User: The target is a bacterial DUF6429 domain-containing protein, possibly a single domain of it: MDKTDAKIAMEELTMMLIYLSHFTEQDRFANKDDKYAWKGYNFDVLNKLDEKDYIRQGSHRAKSMYITKEGEVKAKELLEKYNIADW

The starting design is a 72-residue minibinder: SAERELRNVRRQPRALRKIMRSASPENKEIFADLGRKMMEEGLEEYADSGPLAEKIAADYEKLDAELDEFLQ

Predicted starting complex, target first:
Amino acid sequence: MDKTDAKIAMEELTMMLIYLSHFTEQDRFANKDDKYAWKGYNFDVLNKLDEKDYIRQGSHRAKSMYITKEGEVKAKELLEKYNIADW
Amino acid sequence: SAERELRNVRRQPRALRKIMRSASPENKEIFADLGRKMMEEGLEEYADSGPLAEKIAADYEKLDAELDEFLQ
């Protein structure tokens, strides 16, 4: 696998991990469709996914990020690509 | 709260196990390698989080051993 393929695999794995590890707000009035995830991933990869509008990192100090609808769709496509079952 | 934050962080190792269980043999090694890099970067990101950092490190040590098992 060349360097370009490894970078693509890292981005795709990260997107799948973000989606599979998502959580929702527990507040009674929160929108249950809004999905969030913990930010503990490679900074350059997160910036790339943010640039593509698959996630929104918000403040540098925020520990969690928002998963967009586009990001959710992309993650599900990747799960199919890699033959990985959703929950 | 700190308890809720820890619960959310622990979703990461659960997600990686799910990927490793389902991944084809040729993808398992690639994903394990990348998963380890992500765990190392996550530890660095939250190194100064006190007790949270310790629990994350313990979780990652366990996951690292499990990755070796997936690759056998």
């Amino acid at each position: 696998m060349d360097k370009t393929d490894a970078k693509i695999a890292m981005e795709e794995l990260t997107m799948m991990l973000i989606y599979l590890s998502h959580f929702t707000e527990q507040d009674r009035f929160a929108n249950k469709d809004d999905k969030y995830a913990w930010k503990g991933y490679n900074f350059d990869v997160l910036n790339k996914l943010d640039e593509k509008d698959y996630i929104r990192q918000g403040s540098h100090r925020a520990k969690s990020m928002y998963i967009t609808k586009e990001g959710e769709v992309k993650a599900k496509e990747l799960l199919e690509k890699y033959n990985i079952a959703d929950w | 709260s700190a308890e809720r934050e820890l619960r959310n962080v622990r979703r990461q190792p659960r997600a990686l196990r799910k990927i490793m269980r389902s991944a084809s043999p040729e993808n398992k090694e690639i994903f394990a390698d990348l998963g380890r890099k992500m765990m190392e970067e996550g530890l660095e990101e939250y190194a100064d989080s006190g007790p949270l950092a310790e629990k994350i490190a313990a979780d990652y040590e366990k996951l690292d051993a499990e990755l070796d098992e997936f690759l056998q």

What is the site like?

Model: The binder's first two helices cover a hydrophobic helical surface that includes target Met10, Leu13, Met16, Leu17 and Leu20. Around it lie target Trp38, on a strand, and loops carrying Phe23, Tyr41 and the C-terminal residues. None of these binders was made or assayed, so all structures and binding effects are predictions.

User: What does the swap L34A do in the first round?

Model: Binder Leu34, in helix 2, rests against target Ala9, Met10 and Leu13. Alanine is predicted to be tolerated, with no gain, so the starting design remains the incumbent, the best so far. Ala34 reaches only Ala9, but binder Leu16 picks up target Leu13, which may compensate.

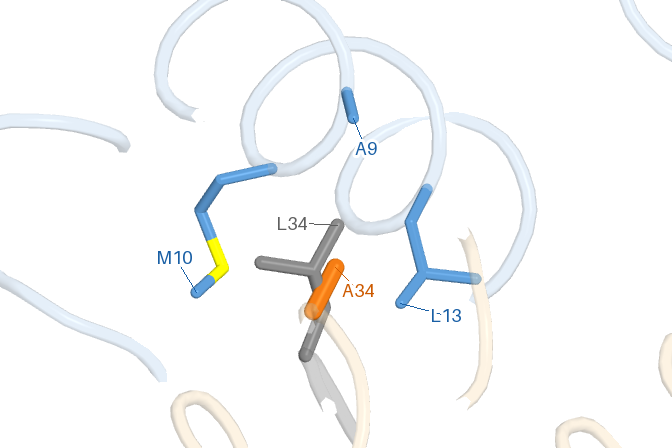
L34A beside target Ala9, Met10 and Leu13, with the old side chain gray, the new one orange and target residues blue. Dashes in these pictures mark polar contacts in a single prediction; some don't hold up in repeat predictions, and the text doesn't count them.

User: And E41S?

Model: Binder Glu41, in helix 2, hydrogen-bonds to target Asn42, including its backbone. The swap scores level with the incumbent and is not kept. Serine only grazes that loop, suggesting these bonds add little, perhaps because water competes for them.

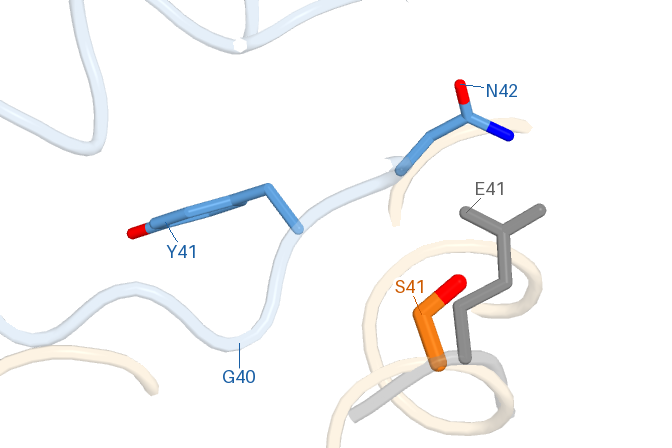
E41S near target Gly40, Tyr41 and Asn42.

User: What about N8F with Q12Y?

Model: In binder helix 1, Asn8 touches target Phe23, and Gln12 hydrogen-bonds to target Tyr41. The pair comes out far behind in the prediction. Phe8 meets target Trp38 and Tyr41, while Tyr12 meets target Leu17 and Tyr41 without the hydrogen bond. Several neighbors lose contacts, so the rings may crowd the helix, though neither can be blamed alone.

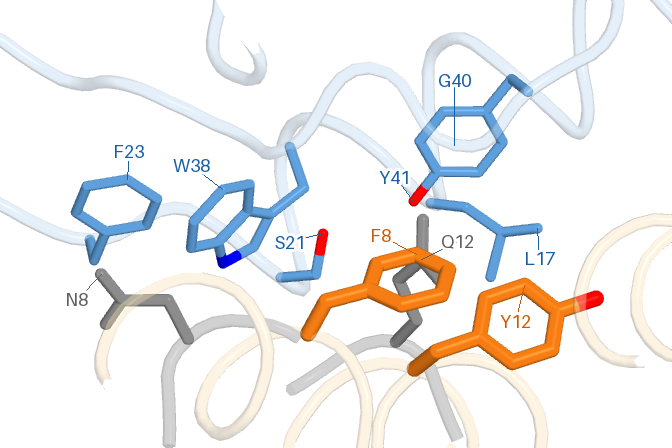
N8F and Q12Y among target Leu17, Phe23, Trp38 and Tyr41.

User: How does R11H fare?

Model: Binder Arg11, in helix 1, lies against target Ser21 and Phe23. Histidine is expected to hurt. It only brushes Ser21, probably lacking the reach to cover Phe23.

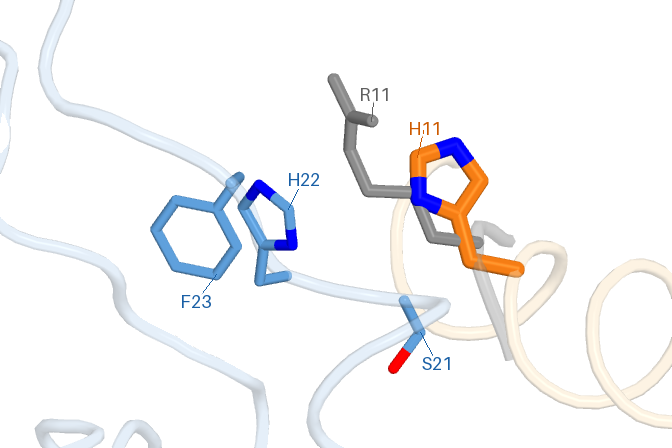
R11H beside target Ser21, His22 and Phe23.

User: And F31Y?

Model: Binder Phe31, in helix 2, nestles among target Leu13, Met16 and Tyr82. Tyrosine is predicted to be damaging. Only the Leu13 contact survives, suggesting that the added hydroxyl fits poorly in this hydrophobic patch.

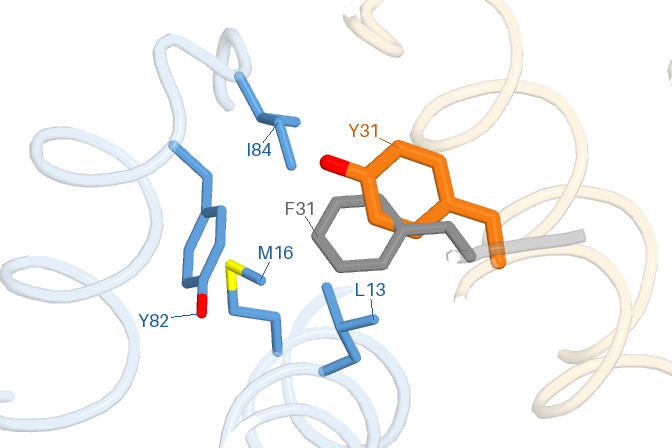
F31Y with target Leu13, Met16, Tyr82 and Ile84.

User: What happens with S22D?

Model: Binder Ser22, in helix 1, touches target Ile84. Aspartate comes out ahead in the prediction and joins the incumbent. It keeps that contact and hydrogen-bonds to the backbone of target Ala85. Carboxylates readily accept bonds from backbone amides, so this likely anchors the target's tail.

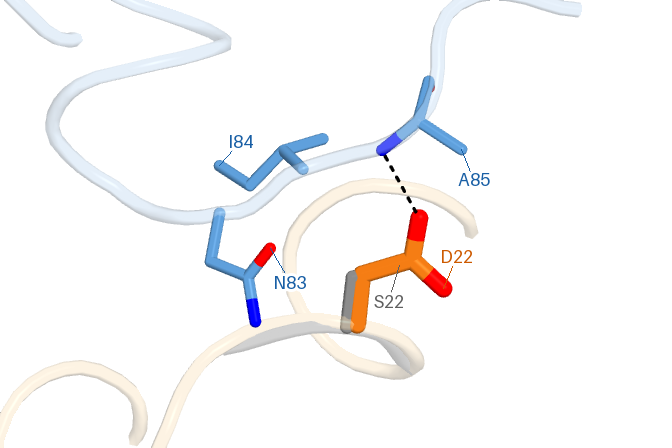
S22D beside target Asn83, Ile84 and Ala85.

User: How about Q12R?

Model: In the incumbent, binder Gln12 contacts target Tyr41 and hydrogen-bonds to the backbone of target Trp38. Arginine scores below it. The bond moves to the backbone of target Gly40, while binder Val9 and Arg11 lose target Trp38 and Phe23, respectively. The longer side chain may unsettle its neighbors.

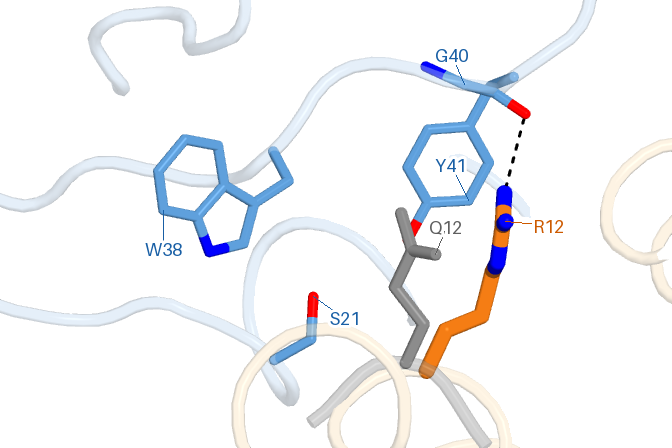
Q12R with target Ser21, Trp38, Gly40 and Tyr41.

User: And R14Y?

Model: Binder Arg14, in helix 1, just skims target Trp87. The swap comes out far behind in the prediction. Tyrosine is equally peripheral, and the salt bridge from binder Glu5 to target Lys63 disappears elsewhere. The local contacts do not explain so large a drop.

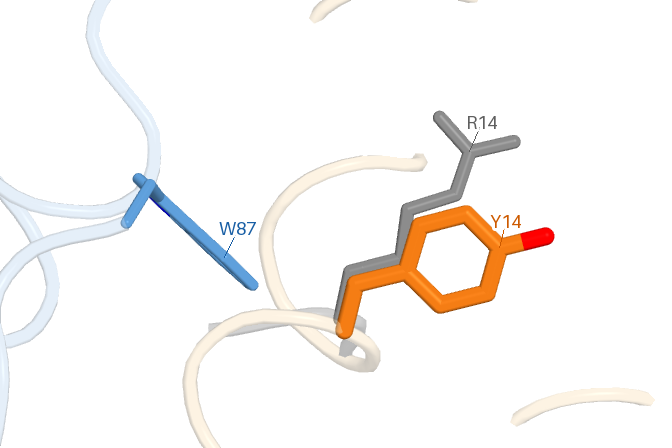
R14Y near target Trp87.

User: What does M38I do?

Model: Binder Met38, in helix 2, touches only target Tyr41 in the incumbent, though it reaches further in the starting model. Isoleucine is predicted to be advantageous and is carried forward. It contacts target Met10, Leu13, Leu17 and Tyr41, and its stiffer, branched shape may sit more steadily on this hydrophobic surface.

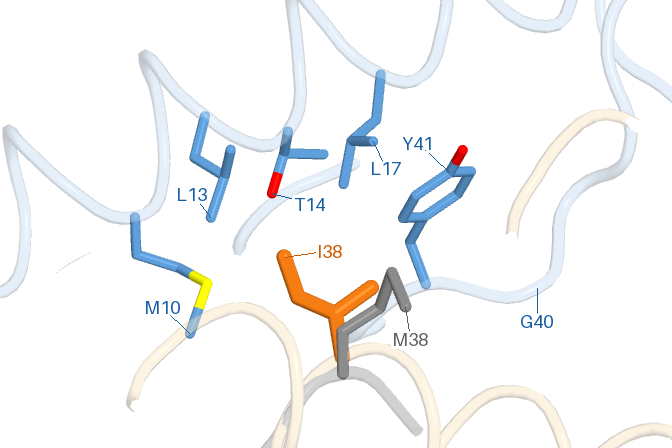
M38I among target Met10, Leu13, Leu17 and Tyr41.

User: And K18R?

Model: Binder Lys18, in helix 1, runs along target Ala85, Asp86 and Trp87, hydrogen-bonding to the Ala85 backbone. Arginine scores about even, so lysine stays. Arg18 retains only Trp87, but new hydrophobic contacts from binder Ala15 and Ile19 may offset the loss.

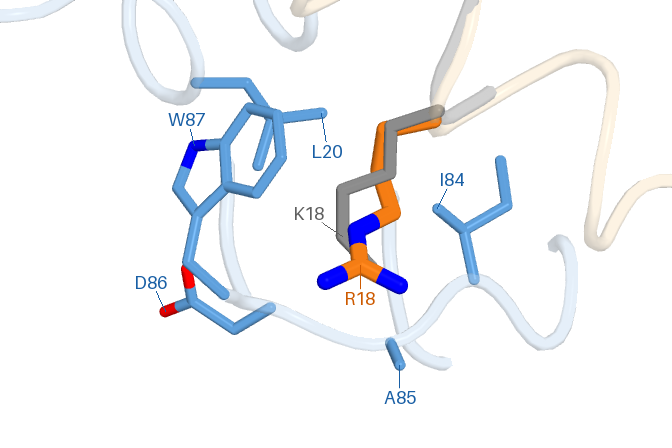
K18R beside target Ala85, Asp86 and Trp87.

User: What about L34A on the present incumbent?

Model: Binder Leu34 now rests on target Ala9 and Met10. In this round, alanine scores below the incumbent. It keeps only Met10. With Asp22 and Ile38 in the binder, leucine's bulk may matter more, though the contacts do not show why. Tolerance in one background need not transfer to another.

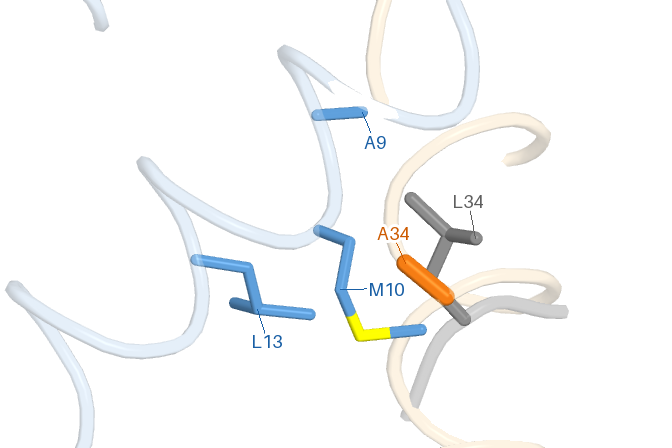
L34A with target Ala9, Met10 and Leu13.

User: How does L16M do?

Model: Binder Leu16, in helix 1, meets target Leu17. Methionine is predicted to be tolerated, leaving the incumbent unchanged. It also reaches target Leu13, but the cost of ordering a more flexible side chain may cancel that gain.

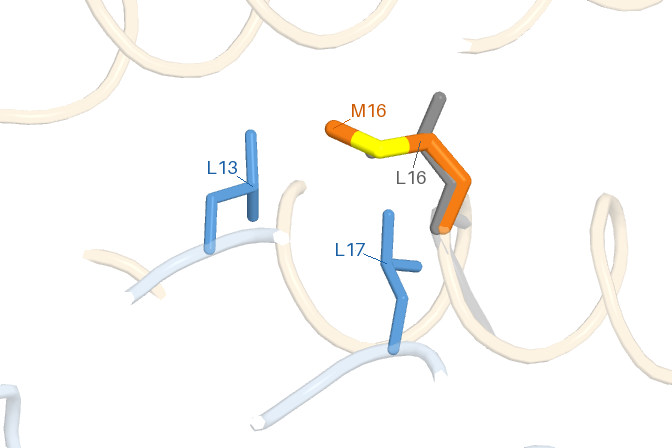
L16M beside target Leu13 and Leu17.

User: And P13N with A65E?

Model: Binder Pro13, in helix 1, and Ala65, in helix 3, have no lasting contact with the target. Together the swaps score above the incumbent, and both are kept. Neither new residue settles on the target, but elsewhere contacts shift, and binder Tyr46 gains a hydrogen bond to target Trp38. Removing proline may regularize the helix, although the two contributions cannot be separated.

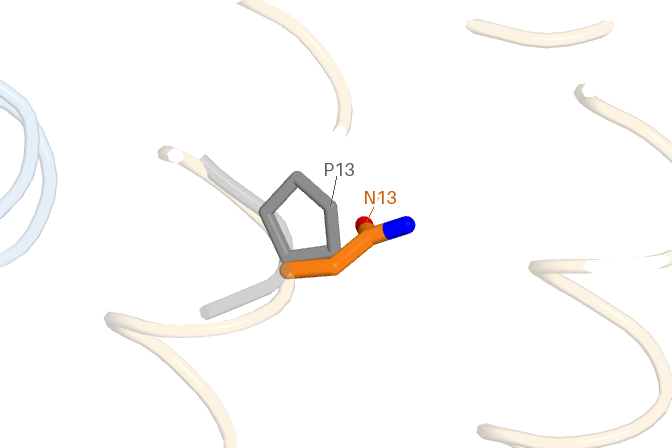
P13N, with no target residue near enough to draw.

User: What about N8A?

Model: Binder Asn8 now touches target Phe23 and Trp38. Alanine comes out level in the prediction and is not adopted. It keeps only Trp38, suggesting that the amide is dispensable.

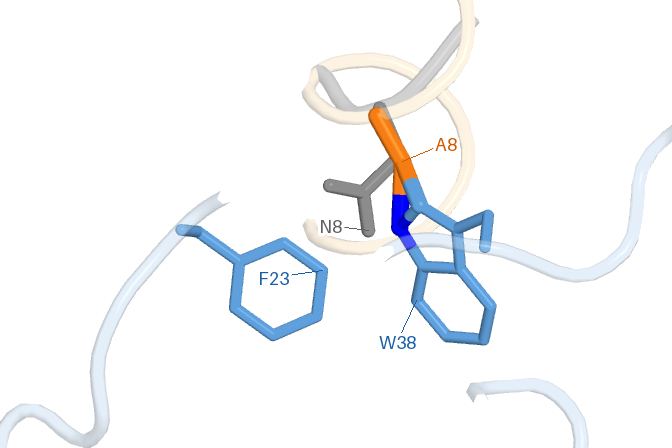
N8A near target Phe23 and Trp38.

User: And A15I?

Model: Binder Ala15, in helix 1, sits against target Leu17 and Leu20. Isoleucine is expected to hurt badly. It adds target Ser21 and Trp87, but binder Glu5 loses its salt bridge, and binder Lys18 and Ile19 shed contacts. Extra bulk in a tight spot probably wedges the helix away.

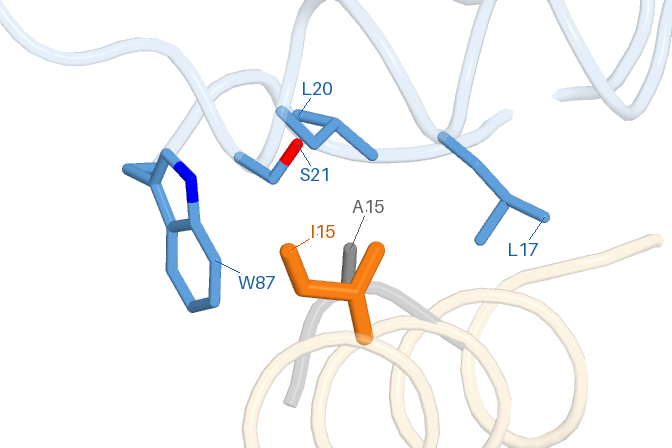
A15I among target Leu17, Leu20, Ser21 and Trp87.

User: What does D22V do?

Model: Binder Asp22 touches target Ile84 and hydrogen-bonds to the backbone of target Ala85. Valine scores below the incumbent. Like serine, it contacts Ile84 without that bond, supporting the idea that the bond is aspartate's advantage.

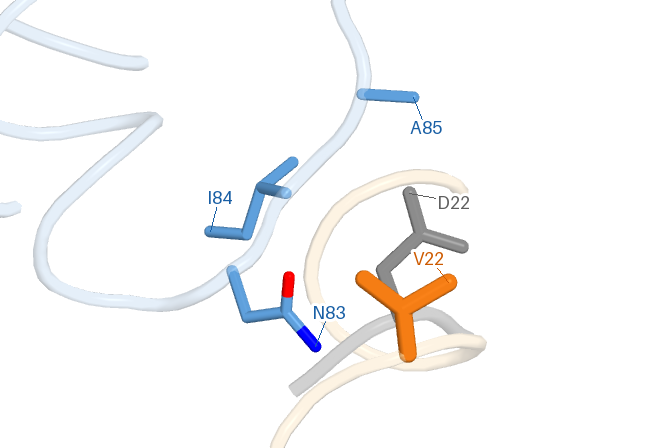
D22V beside target Asn83, Ile84 and Ala85.

User: Which design is best overall?

Model: The one carrying P13N, S22D, M38I and A65E, which comes out far ahead of the start in the prediction and has a confidently modelled interface: SAERELRNVRRQNRALRKIMRDASPENKEIFADLGRKIMEEGLEEYADSGPLAEKIAADYEKLDEELDEFLQ

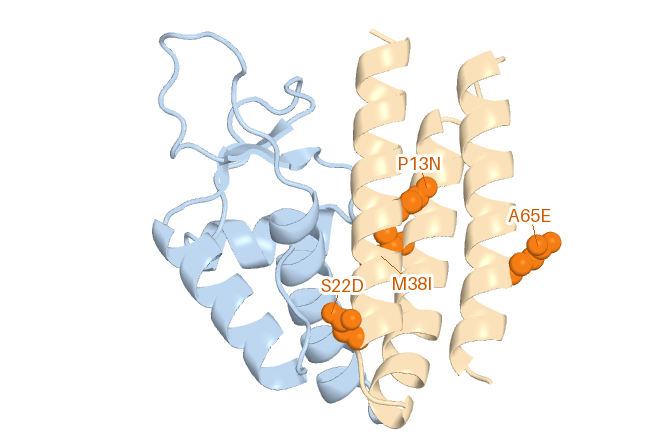
The final complex, with the target pale blue, the binder pale orange and side chains that differ from the start as orange spheres.

User: What does this target want from a binder?

Model: The predictions favor a fitted hydrophobic face over the target surface around Met10 and Leu13, with binder Phe31, Leu34 and Ile38, and a small residue at 15. Binder Ile19 is central in the models but never varied, and position 16 accepts leucine or methionine.

Around that face, they favor binder Asp22 for bonding to the target's tail, Gln12 beside target Tyr41, and Arg11 reaching target Phe23. Binder Arg14 is best retained, for unclear reasons, as are Asn13 and Glu65 together. The salt bridge from binder Glu5 to target Lys63 may matter, since it vanishes in two large predicted setbacks. Binder positions 8, 18 and 41 allow some change.

In the binder, the predictions argue against bulk at 15, paired aromatic rings at 8 and 12, arginine at 12, histidine at 11, tyrosine at 14 or 31, valine at 22, and trimming Leu34 once Asp22 and Ile38 are present.